Side-chain swaps in a nanobody against a DUF2470 protein

The target is a DUF2470 domain-containing protein from Eubacteriales: MHDHHHTHEHGPDCGCGSGAHEHGPDCGCGEHAHEHGPDCDCGCHGHGNSVIDDALILSRSGTVRFEKPLRADSALDALVRKIQEICEAVAVDRVILGHVKALIQCEAGQAALSITRVDAPDVTVVGAWRDDAAVSECRLSLNILSVANTGARESVEALVAGLFE

The starting nanobody, numbered sequentially like the target, is: QVQLQESGGGLVQPGGSLRLSCAASGSDFLNYRFGWYRQPPGKQREWVATISYYGRTTYADSVKGRFAISRDNAKNTVYLQMNDLKPEDTAVYYCNANDSSDDSWGQGTQVTVSS

Modelled complex:
Amino acid sequence: MHDHHHTHEHGPDCGCGSGAHEHGPDCGCGEHAHEHGPDCDCGCHGHGNSVIDDALILSRSGTVRFEKPLRADSALDALVRKIQEICEAVAVDRVILGHVKALIQCEAGQAALSITRVDAPDVTVVGAWRDDAAVSECRLSLNILSVANTGARESVEALVAGLFE
Amino acid sequence: QVQLQESGGGLVQPGGSLRLSCAASGSDFLNYRFGWYRQPPGKQREWVATISYYGRTTYADSVKGRFAISRDNAKNTVYLQMNDLKPEDTAVYYCNANDSSDDSWGQGTQVTVSS
């Protein structure tokens, strides 16, 4: 069961029972990167936990270019390694309370990456991925959610920016 | 620098199986990407399989579904399980370890598939 809490549920049948909701960092409204489940279109105030109210939420998409063409499997390994370095900045005790997810699109096909434990990336190729295809660039979509270690926001943003340079 | 030693080669009949081992020593095993390559008689060395440092495996088309590469990080050992062997699989098999600054090879182990 996922949860995304502030002090109450939201929706047509939403009720604040005894005045407290199950906690969730999922309040996302508009441009302020709040999540509320179900998602709402406006900013939400009054997060459920003041100690961790400001979840780290970062989304970035762009092109990553290699200096020379690589085999697709090598390009994938290089990207996973760089994303793990970002995960190290987000994690507490090698665990991300949330997730880091990436979609990688290139000549070889598509691959999806999901990391919740820094040392155990889950990499899945989609469809007819060609490991030996020559890859000079990839389109990378990176999404970070963490409800812990949120004080690392600036360092994480710098690492993410460096990934796309 | 990592040092690699292959073992487990031999003579096998078509349709048979072998498991090759590659023992690694001297360096941080966890950081290496490992591969198996082979050199058939009279031909150049060709790629067979790779396992990334995080465990993702990739295979040449000629061996997909028949061969399986794996790594045991606790034993610093890489394996190649070879099933449904064919005469075309006859070759010297080499283990390779690669990171950004190191590219090390073993001495090779002979696999012969013959009636």

All structures and binding outcomes here are computed predictions, not measurements.

What does S52G+Y53R+Y54F do in the nanobody's CDR2 loop?

Result: It is predicted to impair binding severely. In the starting design, Y53 hydrogen bonds to target Q84 and the R81 backbone, while Y54 bonds to target D77 and rests against V80, P121 and V123. Removing both tyrosines may undo that fit, but the variant has no reliable pose to confirm it.

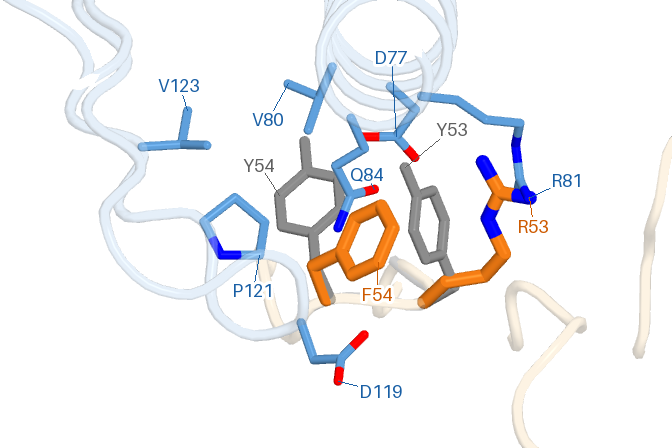
Y54F and Y53R overlaid on the earlier pose, with old side chains gray, new ones orange and target residues, including D77 and R81, blue. Throughout, dashed lines are the polar contacts of just the one model drawn; the text counts only contacts that most of the models share.

How does S52R+Y53E+Y54G fare at the same positions?

Result: This is a far poorer predicted binder than the start. Its placement is uncertain, though glycine would leave no side chain to cover the target's nonpolar V80, P121 and V123.

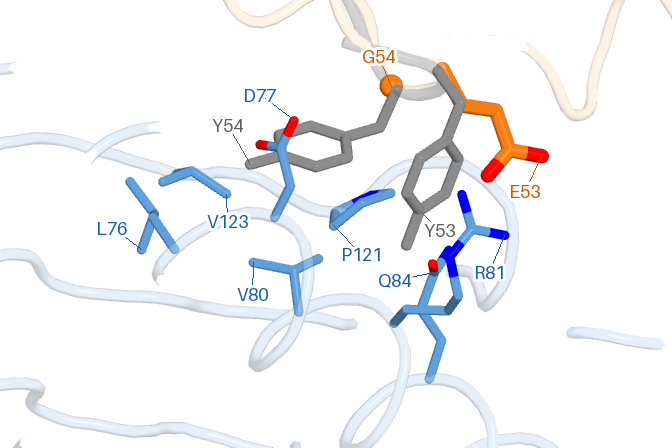
Y53E and Y54G on the earlier pose, beside target V80, R81 and V123.

What about N31T+R33G+T58S, spanning CDR1 and CDR2?

Result: These swaps are expected to help greatly, and they make the best design so far. R33 forms salt bridges with target D73 and D77 but sits near the target's positive R71. Glycine gives up both the bridges and that repulsion. Binder T50 now hydrogen bonds to target R71, S58 trades T58's bond to target D73 for one to D131, and binder T31 and N98 gain backbone hydrogen bonds with target R81. The arginine may cost more than it earns, though no swap is tested alone.

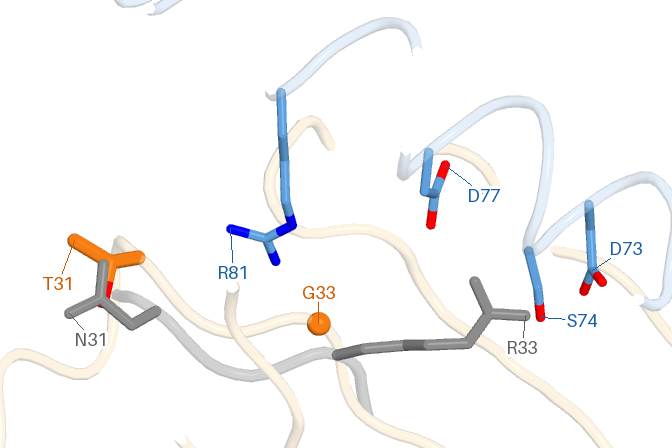
R33G and N31T with target D73, S74, D77 and R81.

On this new background, what comes of S58T+S100L?

Result: Predicted binding is much poorer, with no dependable pose. Threonine's extra methyl group could disturb the bond from S58 to target D131. Alternatively, leucine may fit badly in CDR3, where S100 only grazes target R81.

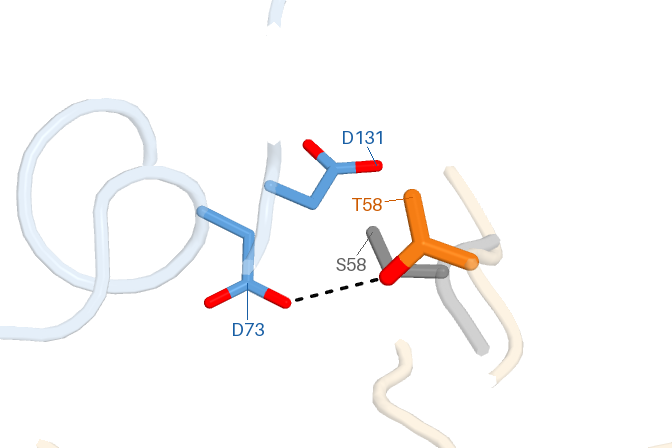
S58T near target D73 and D131.

How does Y54N+D99S+S100R, in CDR2 and CDR3, compare?

Result: It is expected to hurt badly. The new contacts are unresolved, but asparagine is a small, polar replacement for a ring lying on nonpolar surface. The CDR3 swaps also make the loop more positive beside target R81, which could repel it.

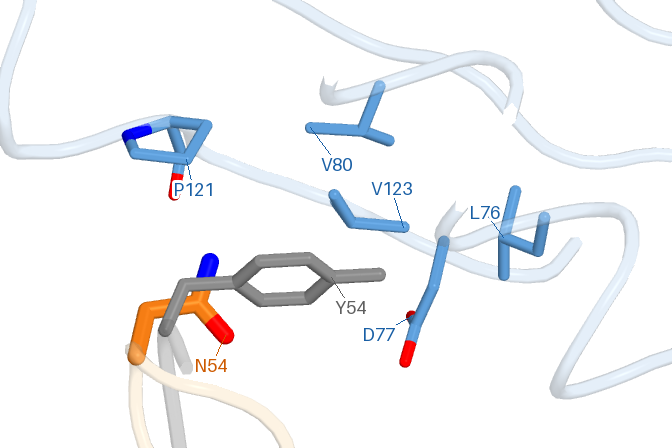
Y54N on the earlier pose, near target D77, V80 and V123.

What happens with Y53N+Y54F+S58V, all in CDR2?

Result: The variant is a much poorer predicted binder and cannot be placed with confidence. It removes hydroxyl groups from residues that bond to target Q84, D77 and D131, so accumulated polar losses are a plausible cause.

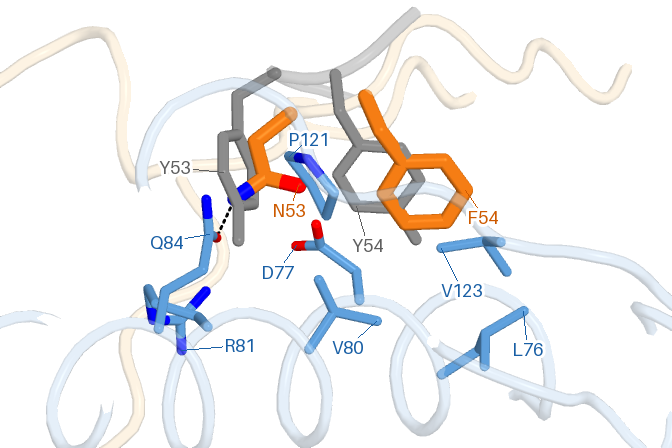
Y54F and Y53N with target D77, V80, R81 and Q84.

Where does Y32N+G33D+Y54F lead?

Result: It is predicted to impair binding. D33 gains a salt bridge to target R81 but lies near the target's D77, another negative charge. F54 keeps the nonpolar contacts without the bond to target D77, and position 32 remains peripheral. Binder S58 and N98 also lose their hydrogen bonds, so the new bridge seems too little compensation.

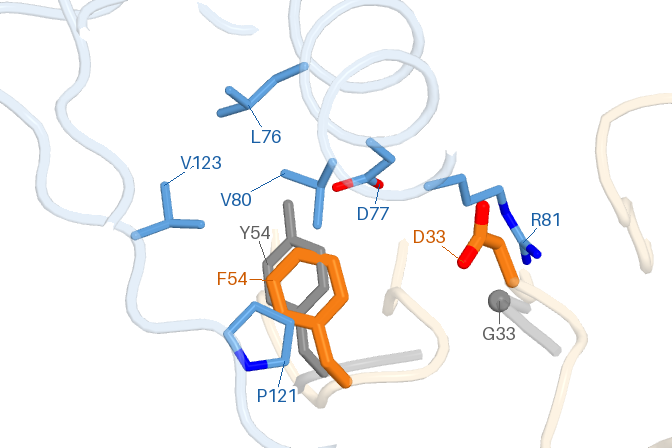
Y54F and G33D beside target D77, V80 and R81.

What if the CDR2 tyrosines become small and polar, in Y53S+Y54N?

Result: The pair is expected to hurt substantially. No trustworthy pose emerges, but these short side chains probably cannot cover the surface that the rings occupy, from target Q84 across to V123.

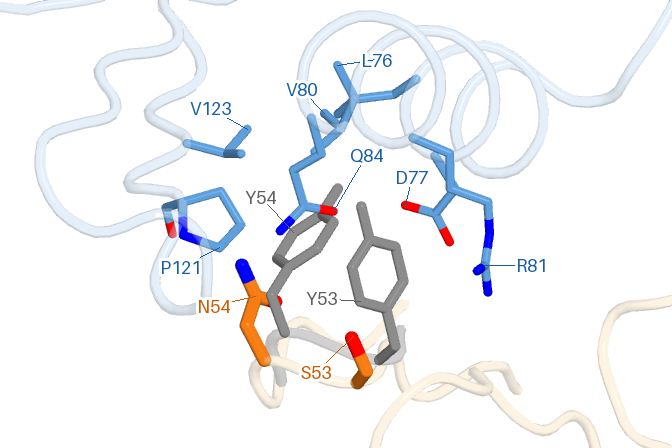
Y54N and Y53S overlaid on the earlier pose, with target V80, Q84 and V123.

What is the effect of T50K+Y54M?

Result: It is predicted to impair binding sharply, leaving the pose uncertain. Lysine puts a positive charge where T50 bonds to target R71, which suggests repulsion. Methionine stays nonpolar but may not reproduce the fit of a flat ring.

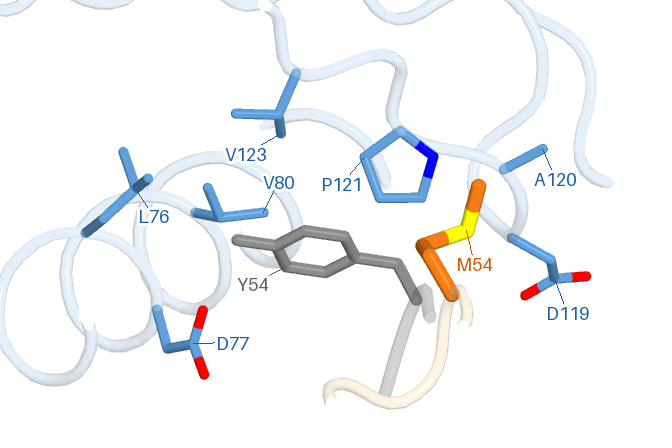
Y54M on the earlier pose, by target V80, P121 and V123.

How does Y32Q+Y53R+D99G, one swap in each CDR, turn out?

Result: This is a far poorer predicted binder. All three original residues touch target R81, although Y32 and D99 do so only lightly. Adding an arginine and removing an acid there may be electrostatically unfavorable, but there is no reliable structure to check.

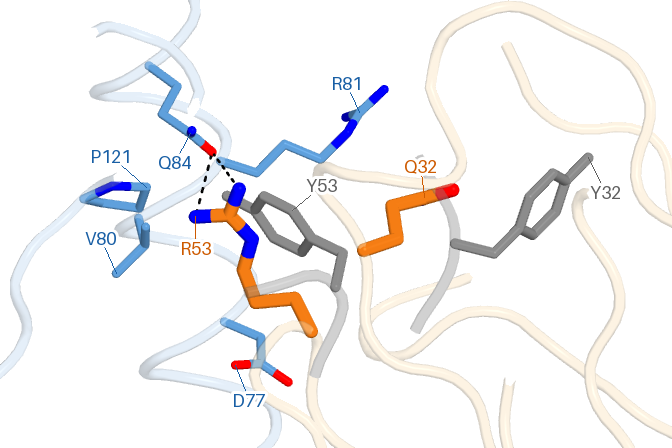
Y53R and Y32Q near target D77, R81 and Q84.

What does T50N+Y53Q+Y54V do to CDR2?

Result: It is expected to hurt considerably. The nanobody shifts, and N50 bonds to target D73 where T50 reaches R71. Q53 keeps a bond to target Q84, while V54 meets target P121 and V123 but misses D77 and V80. Binder R56 moves from target L76 to V125, and S58 switches its bond from target D131 to R71. The new contacts apparently do not make up for the old fit.

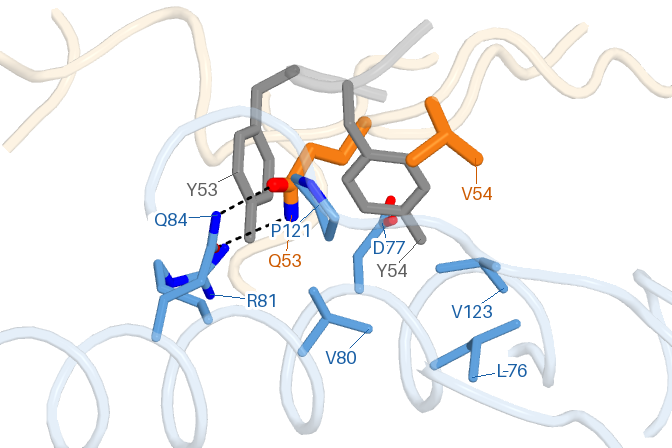
Y53Q and Y54V with target D77, Q84, P121 and V123.

And the larger side chains of T31Y+S58K?

Result: They are predicted to impair binding heavily. Lysine might seem suited to the target's acidic D73 and D131, but it could be too long for the place S58 fills. Without a dependable pose, the bulk of Y31 near target R81 is equally suspect.

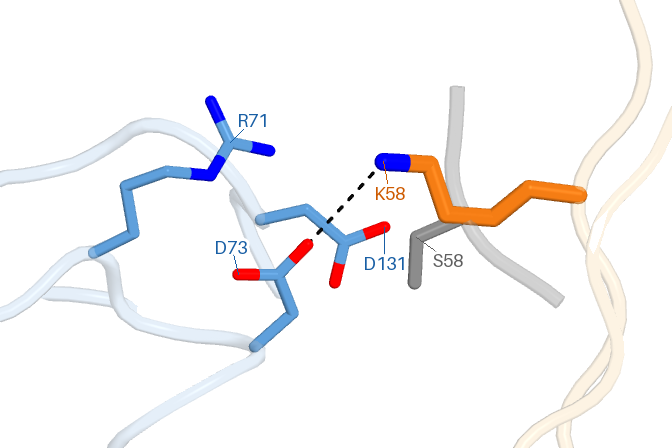
S58K beside target R71, D73 and D131.

How do things change with Y32S+Y54H?

Result: The variant is a much poorer predicted binder, with unresolved contacts. Y32 only brushes target R81, so a likelier cause is the smaller, more polar histidine facing target V80 and V123, though Y32 could also support its own loop.

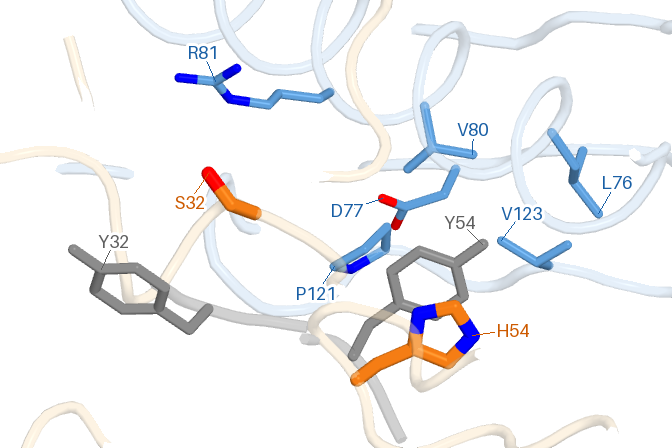
Y54H and Y32S near target V80, R81 and V123.

What follows from S52G+R56M in CDR2?

Result: These swaps are expected to hurt a great deal. Methionine cannot keep R56's salt bridge to target D131, and glycine may loosen the loop where S52 skims target D77. Both are inferences, since the variant has no convincing placement.

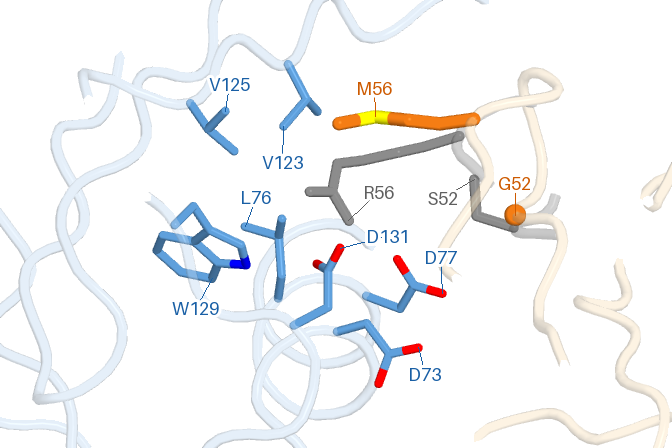
R56M and S52G on the earlier pose, with target L76, D77 and D131.

What about G33L+Y53F, in CDR1 and CDR2?

Result: The pair is predicted to improve binding and is carried forward. L33 lies against target D73, S74 and D77, covering helix surface that glycine leaves open without adding charge. F53 loses the tyrosine's hydrogen bonds but spreads over target D77, V80, R81 and Q84, with a backbone hydrogen bond to D77. Binder N98 and S101 gain bonds to target S74 and K68, while binder T50 and Y54 lose theirs to R71 and D77. Better coverage of the helix may outweigh those losses.

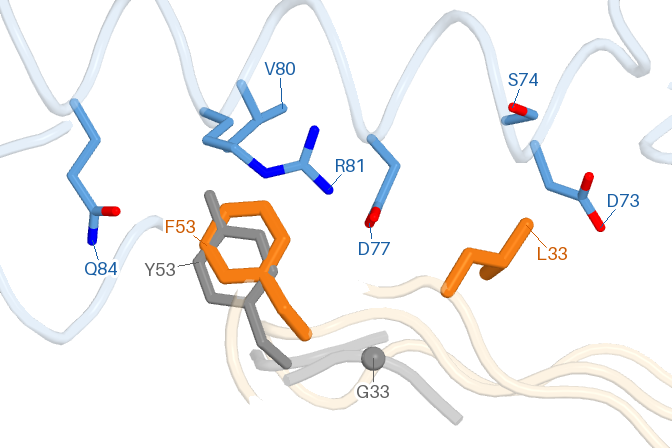
Y53F and G33L with target D73, S74, D77 and V80.

How does T31L+Y54N fare on that design?

Result: It is a far poorer predicted binder, and its pose is unclear. Leucine could in principle keep T31's backbone bond with target R81, which points suspicion at the loss of Y54's ring from target V80, P121 and V123.

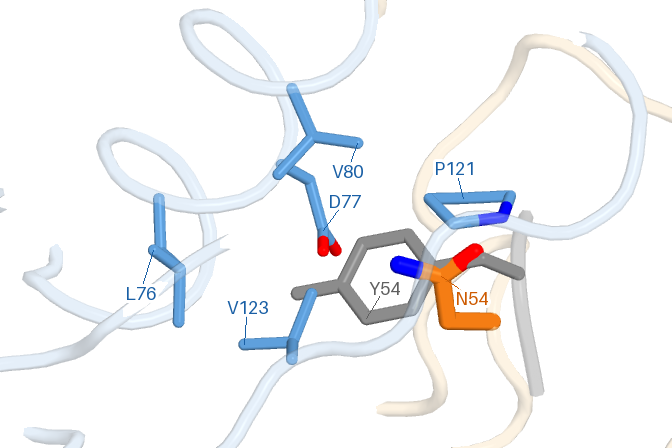
Y54N beside target V80, P121 and V123.

What comes of F53I+D99Q, in CDR2 and CDR3?

Result: The swaps are expected to help, and both are kept. I53 retains the backbone bond to target D77 and contact with V80, but no longer reaches R81 or Q84. CDR3 takes up target R81, with Q99 leaning against it and S100 hydrogen bonding to it. Binder T50 regains its bond to target R71 and R56 meets target V125, while S101 loses its bond to target K68. The gain may come from this redistribution, and neither swap can take sole credit.

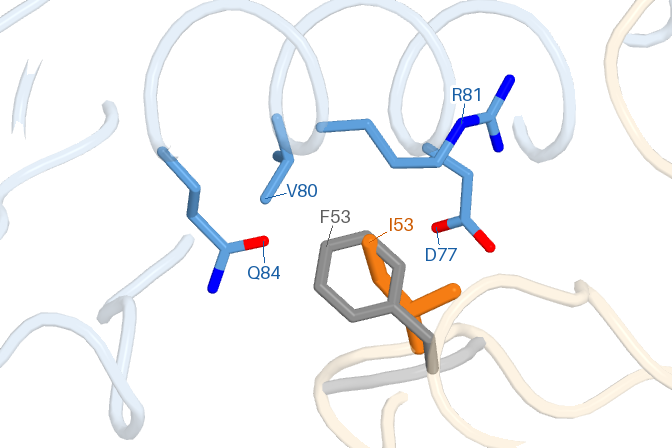
F53I with target D77, V80, R81 and Q84.

The best design overall, a far better predicted binder than the start, carries N31T+R33L+Y53I+T58S+D99Q: QVQLQESGGGLVQPGGSLRLSCAASGSDFLTYLFGWYRQPPGKQREWVATISIYGRTSYADSVKGRFAISRDNAKNTVYLQMNDLKPEDTAVYYCNANQSSDDSWGQGTQVTVSS

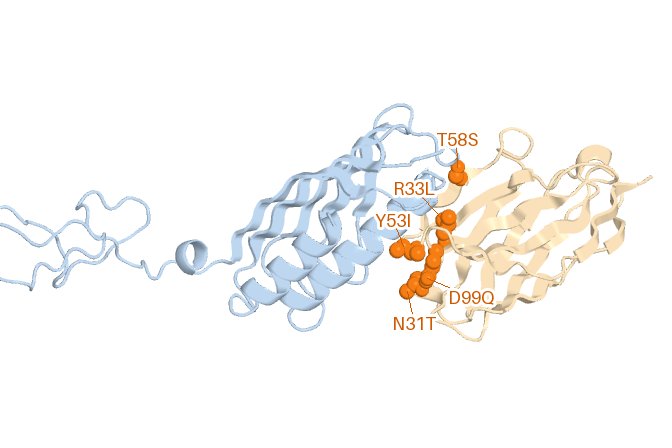
The final complex, with the target pale blue, the binder pale orange and side chains that differ from the start as orange spheres.

Against this target, the predictions favor a largely nonpolar center on the binder. Leucine at 33 covers the target helix at D73, S74 and D77, isoleucine or phenylalanine at 53 meets target D77 and V80, and Y54 lies over target V80 and V123. Every variant replacing Y54 is a poorer predicted binder, although each also carries other swaps.

Around that center, the predictions favor polar partners: T50 for target R71 and D73, R56 and a small S58 for target D131, and N98 for target S74. Neutral T31, Q99 and S100 surround target R81, while framework W47 rests against target R71 and D132.

They argue against small or polar replacements for Y54, charge at binder positions 33 and 53, lysine at 50 or 58, and giving up the R56 salt bridge. These are patterns across combined swaps. The broader lesson is that a salt bridge need not improve predicted binding when a like charge sits close by.